A minibinder against an Azospirillum anti-sigma factor family protein

The starting design was a 68-residue minibinder that laid its second and third helices across a patch of helix and strand on the target, with a loop near its N-terminus reaching to one side. The target was an anti-sigma factor family protein from Azospirillum, possibly a single domain of it.

Target sequence: GWWLRGWSGGVGGGGAAFVADAVAAHRVFAVEVHHPVEVGADQETHLVGWLSKRLGKPLRAPRLAGKGYDLVGGRLLSDAQGPAAQLMYQDAAGRRITLYIRPASGAPDTSFRFAQDGNVQAFYWRDNGLAWAVTGDLDRVTLSAIAEEVYGALNS

Starting design: DDDDEELIDFESDDEFFDYMESELSNARIILRAIRRARGNPRKRRIYIRFLRYQLRYMFKNFKHYLRQ

A model of the two together, with the target as the first chain:
Amino acid sequence: GWWLRGWSGGVGGGGAAFVADAVAAHRVFAVEVHHPVEVGADQETHLVGWLSKRLGKPLRAPRLAGKGYDLVGGRLLSDAQGPAAQLMYQDAAGRRITLYIRPASGAPDTSFRFAQDGNVQAFYWRDNGLAWAVTGDLDRVTLSAIAEEVYGALNS
Amino acid sequence: DDDDEELIDFESDDEFFDYMESELSNARIILRAIRRARGNPRKRRIYIRFLRYQLRYMFKNFKHYLRQ
């Protein structure tokens, strides 16, 4: 038979605390008008180098122009397990999505998982020693397509 | 697991000051979100935990800088 996992974040999936942190970070920072990021996209090489050093893993800011999103910039945050990075993207209408990234060394890769908290949705996964979450106030189909673009850009 | 943190080796005083100002700005933004979550105890609890983690990491880096 076919077995369905719950889509709301359970701790057993290795991601409930992680995606909750990603959603909290999105809700806090994606609405900022005056100071949306710490380091702007005009300093992208510096931003990704700096974040990569802090995470201990190579990080690239995926290009999402094919989905209509441009990098705004990023910031360094932290959670219970240490430093994490947030990358912020914005479309032409000013709608924002965020990528939340933290080290997951030694943890196995996963498929995409989905979480929803009110109007905010997130797709999250582990890949190549990093945990990723793509978060936004977008319908699930649109956000899923963006998450696939992120994954594809990182693996091309 | 709590030793997974990488503290920042600041290469100049200016880098340290920029980091601290950025992190204080983050903390201020989170504090405002806590205030706006009045009447939503679950959301406030989540944001307070989030603030605590940012302050903890910032303070560890502050102490690390002072030892250099």

The binder's second helix ran past target Phe29, Glu32 and Glu38, while its third covered target Ala24, Ala25 and Val28 and continued along Leu77 to Ala80. Nothing was measured in the lab: every structure and outcome here came from computational prediction.

The first variant was Ser22Gly, in the second helix, where the serine had lain against target Glu38 and hydrogen-bonded to it. Predicted affinity improved over the starting design. Glycine hardly reached Glu38, but binder Glu15 gained salt bridges to target Lys53 and Arg54, so losing the side chain may have let the helix settle differently. This became the running best.

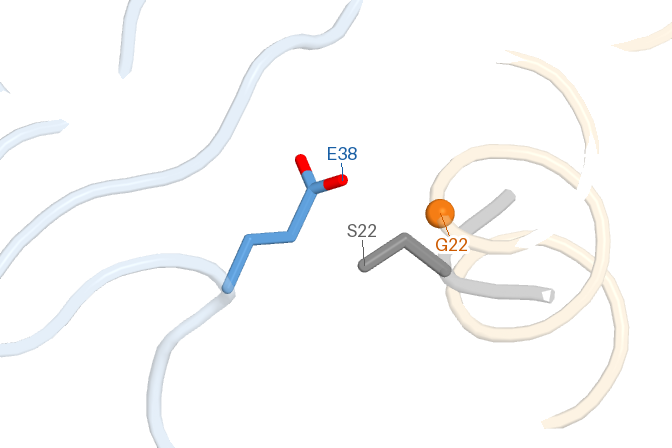
Ser22Gly beside target Glu38, with the old side chain gray, the new one orange and target residues blue. In every panel, a dashed line is a polar contact in that particular model; the description keeps to bonds found in a majority of the models.

Next, Ile8Phe came with Tyr53Asn. The loop isoleucine had touched target Arg54, while the third-helix tyrosine had rested on target Asp79 and Ala80, with a backbone hydrogen bond to Ser78. This variant's predicted binding far outperformed the running best. Asn53 kept the tyrosine's contacts, whereas Phe8 spread across target Arg54, Leu76 and Pro83, and binder Phe10 joined it on Arg54. A flat ring plausibly suited that largely nonpolar surface, though this variant could not apportion credit. Both edits were carried forward.

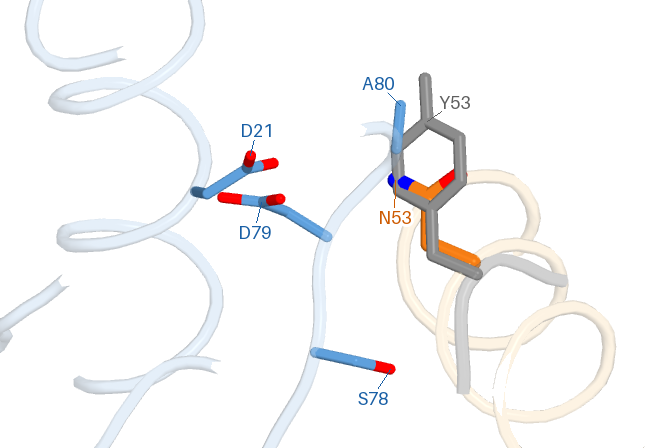
Tyr53Asn with target Asp21, Ser78, Asp79 and Ala80.

Phe8Trp and Ala33Leu enlarged both the loop ring lying on target Arg54, Leu76 and Pro83 and the second-helix alanine touching target Val28. Carrying them, the binder was predicted to interact far more weakly than the running best. No reliable pose emerged, leaving no contacts to read. Either larger side chain might have crowded its site, and neither was kept.

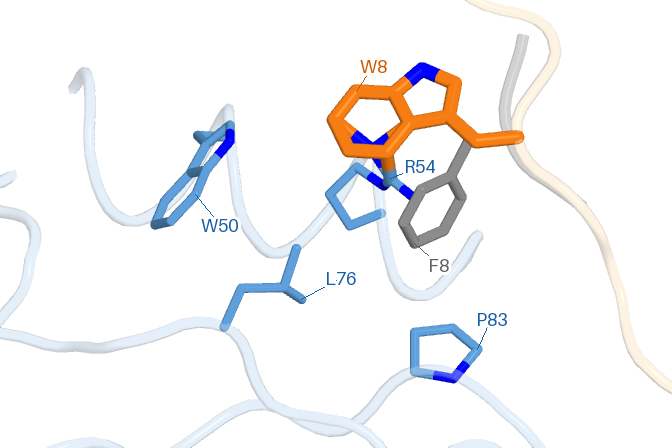
Phe8Trp with target Trp50, Arg54, Leu76 and Pro83.

Ile29Ala trimmed a second-helix residue that leaned on target Phe29 and Glu32. Predicted affinity stayed about level with the running best. Alanine still reached both partners, suggesting that the extra bulk had added little. The edit was not adopted.

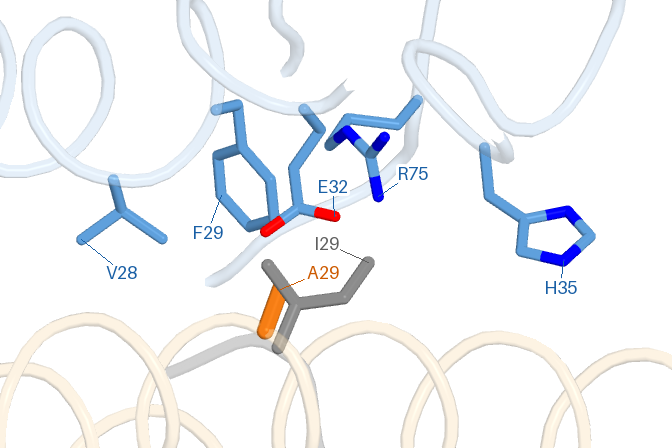
Ile29Ala with target Val28, Phe29, Glu32, His35 and Arg75.

Lys43Glu reversed a third-helix charge that sat near the similarly positive target Arg27. The variant's modelled binding paralleled the running best. The glutamate only grazed Arg27 and made no salt bridge, so the original repulsion was probably unimportant. Lys43 stayed.

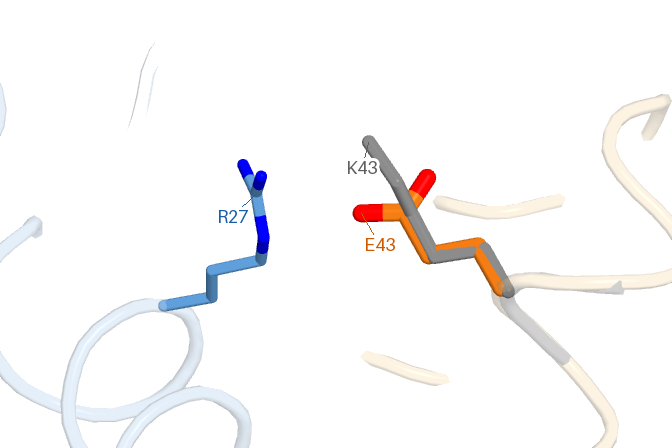
Lys43Glu beside target Arg27.

Glu11Asp shortened a loop residue that formed a salt bridge with target Lys53. With it, the computed interaction roughly matched that of the running best. Aspartate preserved the bridge, and the flexible lysine presumably accommodated either length. Glu11 was retained.

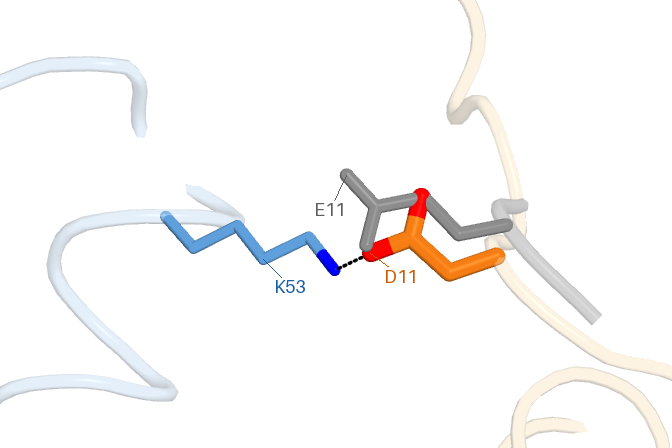
Glu11Asp beside target Lys53.

Glu23Arg and Ile30Thr both lay in the second helix, where the glutamate had been near the like charge of target Glu38 and the isoleucine had touched target Phe29. Expected affinity was essentially unchanged from the running best. Arg23 made a salt bridge to Glu38 and lay on target Leu76, hydrogen-bonding to its backbone, while Thr30 shifted to target Val28. However, binder Asn26 left target Leu77, and binder Gln54 lost its bond to the target Ser78 side chain. Gains and losses may have cancelled, and the pair was set aside.

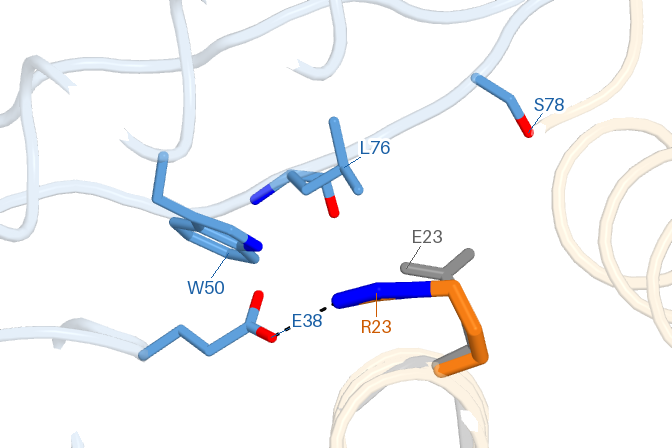
Glu23Arg with target Glu38, Trp50, Leu76 and Ser78.

Asn26His altered a second-helix residue that nestled against target Phe29 and Leu77 and hydrogen-bonded to Arg75 and the Leu76 backbone. Its predicted binding was on a par with the running best. Histidine, which can also donate and accept hydrogen bonds, preserved those interactions and additionally touched target Glu38, although binder Ile30 and Ala33 lost contact. It looked like a fair substitute, but was not taken forward.

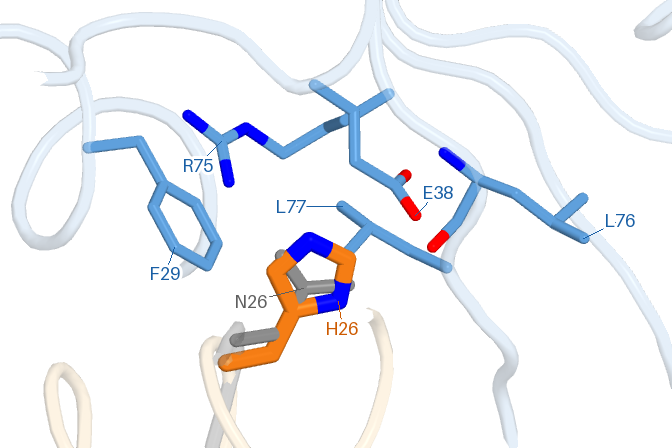
Asn26His with target Phe29, Glu38, Arg75, Leu76 and Leu77.

Asn26Val replaced that same hydrogen-bonding asparagine, alongside Tyr47Leu in the third helix, where the tyrosine had covered target Arg27 and Val28. Carrying both, the binder formed a weaker predicted interaction than the running best. Valine still met target Phe29 and Leu77 but could not make the hydrogen bonds, and leucine scarcely reached Val28. Either loss could have been responsible, and both edits were dropped.

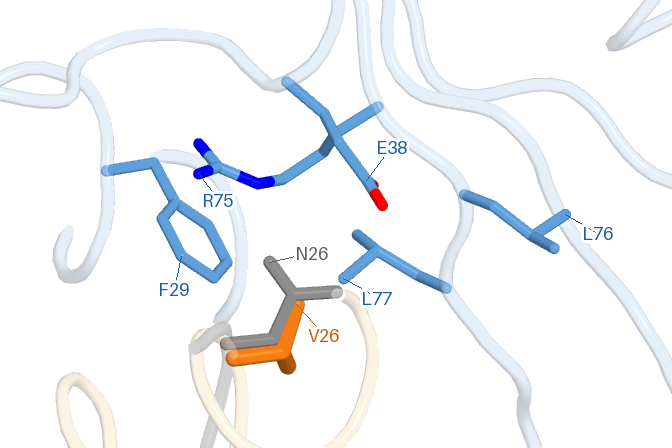
Asn26Val with target Phe29, Glu38, Arg75, Leu76 and Leu77.

Gln54Lys changed a third-helix glutamine that lay along target Leu77 and Ser78, hydrogen-bonding to the serine's backbone and side chain. Predicted affinity diminished relative to the running best. Lysine bonded to the backbone of both residues and still touched Leu77, but gave up the close fit against Ser78 and the bond to its hydroxyl. A neutral amide, able to both donate and accept, probably suited this strand better. Gln54 stayed.

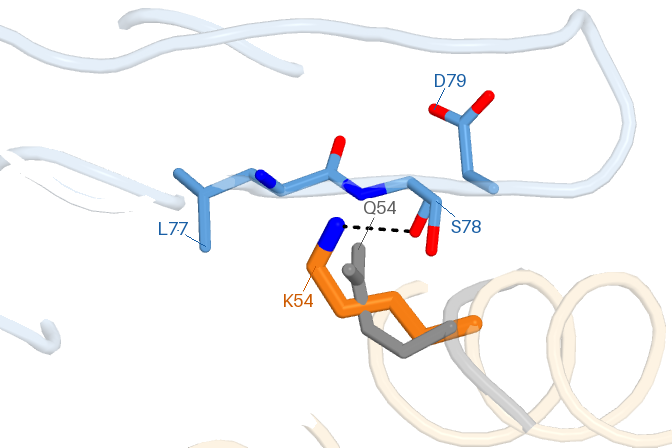
Gln54Lys with target Leu77, Ser78 and Asp79.

Arg42Leu removed a third-helix arginine that formed a salt bridge with target Asp117. The variant's computed binding remained comparable to the running best. Leucine merely brushed target Trp3 and the bridge was gone, which suggested that this ion pair had contributed little. The edit was not kept.

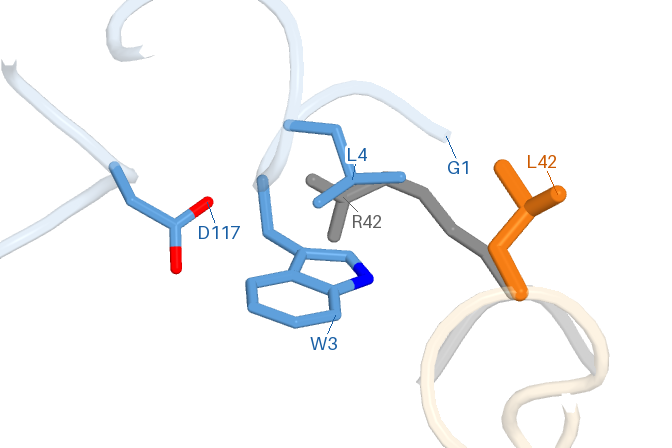
Arg42Leu with target Gly1, Trp3, Leu4 and Asp117.

Phe8Glu put an acid in place of the loop ring spanning target Arg54, Leu76 and Pro83. With this edit, the modelled interaction was far weaker than that of the running best. Glutamate lay against Arg54 and formed a salt bridge with it, but reached neither Leu76 nor Pro83. Charge pairing apparently could not replace covering that nonpolar patch, and Phe8 remained.

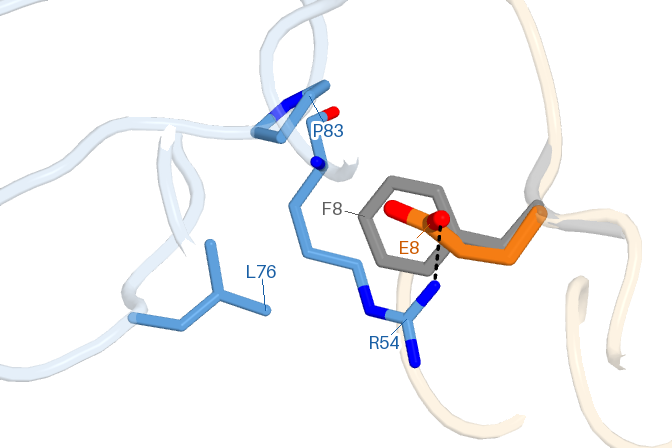
Phe8Glu with target Arg54, Leu76 and Pro83.

Tyr57Gln replaced a third-helix ring that rested on target Ser78, Gly82 and Pro83. Expected affinity fell below that of the running best. Glutamine touched only Ser78, and binder Asn53 and Gln54 each lost a hydrogen bond to that serine. The ring probably both covered the glycine and proline and steadied its neighbors on the strand. The edit was discarded.

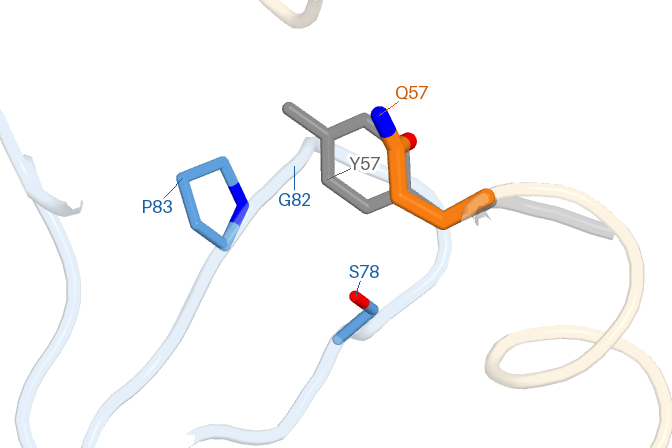
Tyr57Gln with target Ser78, Gly82 and Pro83.

Asn26Gln lengthened the amide bonded to target Arg75 and the Leu76 backbone, while Phe50Leu shrank a third-helix residue seated on target Ala24, Ala25, Val28 and Phe29. This variant was predicted to underperform the running best. Gln26 kept its hydrogen bonds and added one to target Glu38, though it left Leu77. Leu50 reached only Val28, and binder Asn53 and Gln54 loosened their hold on target Ser78. The missing ring seemed the likelier cause, but it was not tested alone. Neither edit was kept.

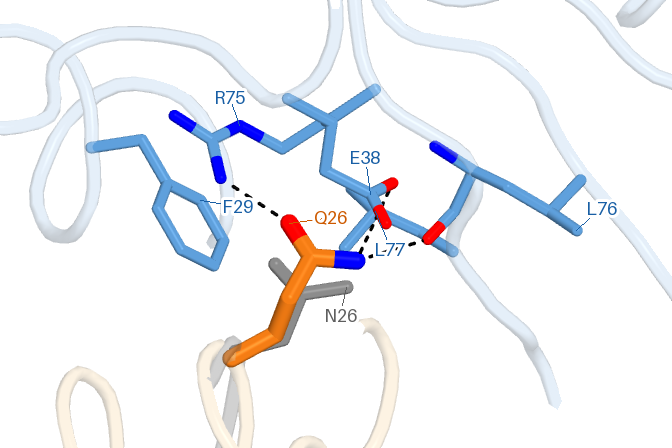
Asn26Gln with target Phe29, Glu38, Arg75, Leu76 and Leu77.

Arg32Lys swapped the second-helix residue that formed a salt bridge with target Glu32. The binder's predicted interaction about equalled that of the running best. Lysine maintained the bridge, so either cation appeared adequate. Arg32 was left in place.

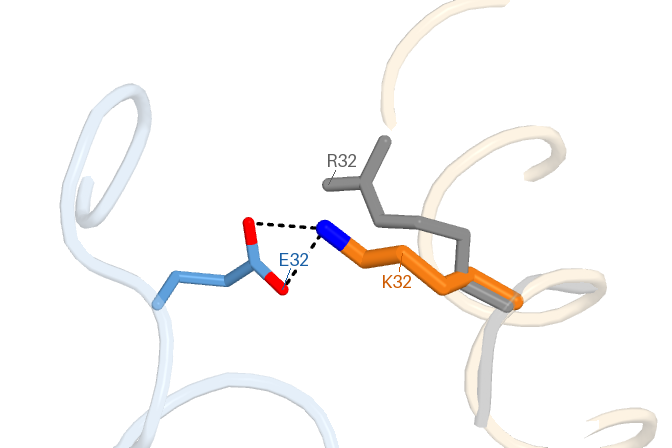
Arg32Lys beside target Glu32.

Phe8Ile and Phe50Leu exchanged the rings on the target's Arg54, Leu76 and Pro83 patch and its Ala24 to Phe29 stretch for aliphatic side chains. Predicted affinity dropped far below the running best. Ile8 touched only Arg54, which binder Phe10 no longer reached, and Leu50 again met only Val28. The fall exceeded that of the other Phe50Leu variant, consistent with Phe8 mattering, although the Asn26Gln in that variant clouded the comparison. Both edits were rejected.

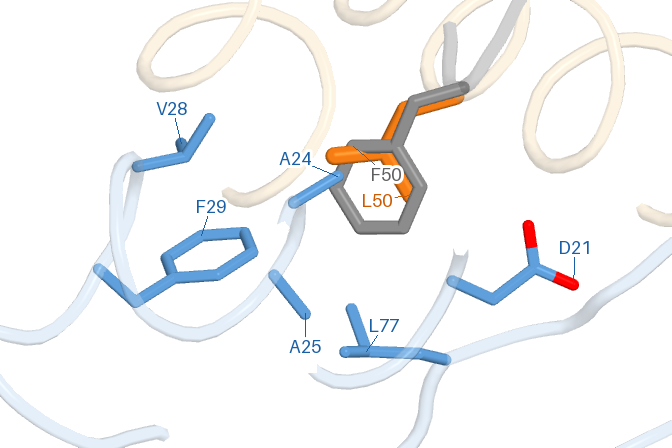
Phe50Leu with target Asp21, Ala24, Ala25, Val28, Phe29 and Leu77.

The best design overall carried Ser22Gly, Ile8Phe and Tyr53Asn. It had a confidently modelled interface and was predicted to bind far better than the start.

Final design: DDDDEELFDFESDDEFFDYMEGELSNARIILRAIRRARGNPRKRRIYIRFLRNQLRYMFKNFKHYLRQ

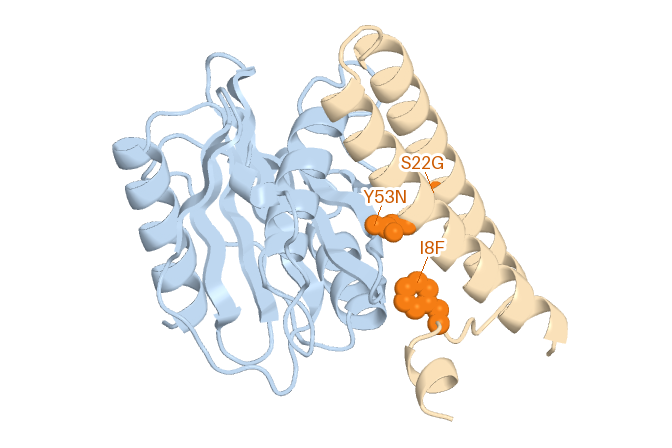
The final complex, with the target pale blue, the binder pale orange and side chains that differ from the start as orange spheres.

Against this target, the predictions favor aromatic cover of its nonpolar patches. The clearest cases are binder Phe8 over target Arg54, Leu76 and Pro83, and binder Tyr57 over target Gly82 and Pro83. Binder Phe50 on target Ala24, Ala25, Val28 and Phe29 probably belongs with them, though it was only changed in pairs. Along the target's Arg75 to Ser78 strand, they favor glutamine at binder position 54 and, less certainly, a hydrogen-bonding asparagine or histidine at 26. Glycine is preferred to serine at 22, and asparagine is compatible at 53.

Binder position 29 tolerated trimming, conservative swaps were neutral at 11 and 32, and charge edits at 23, 42 and 43 brought no predicted gain. The predictions argue against trading the rings for smaller or polar side chains, even to win a salt bridge, against lysine at 54, and against enlarging positions 8 and 33 together.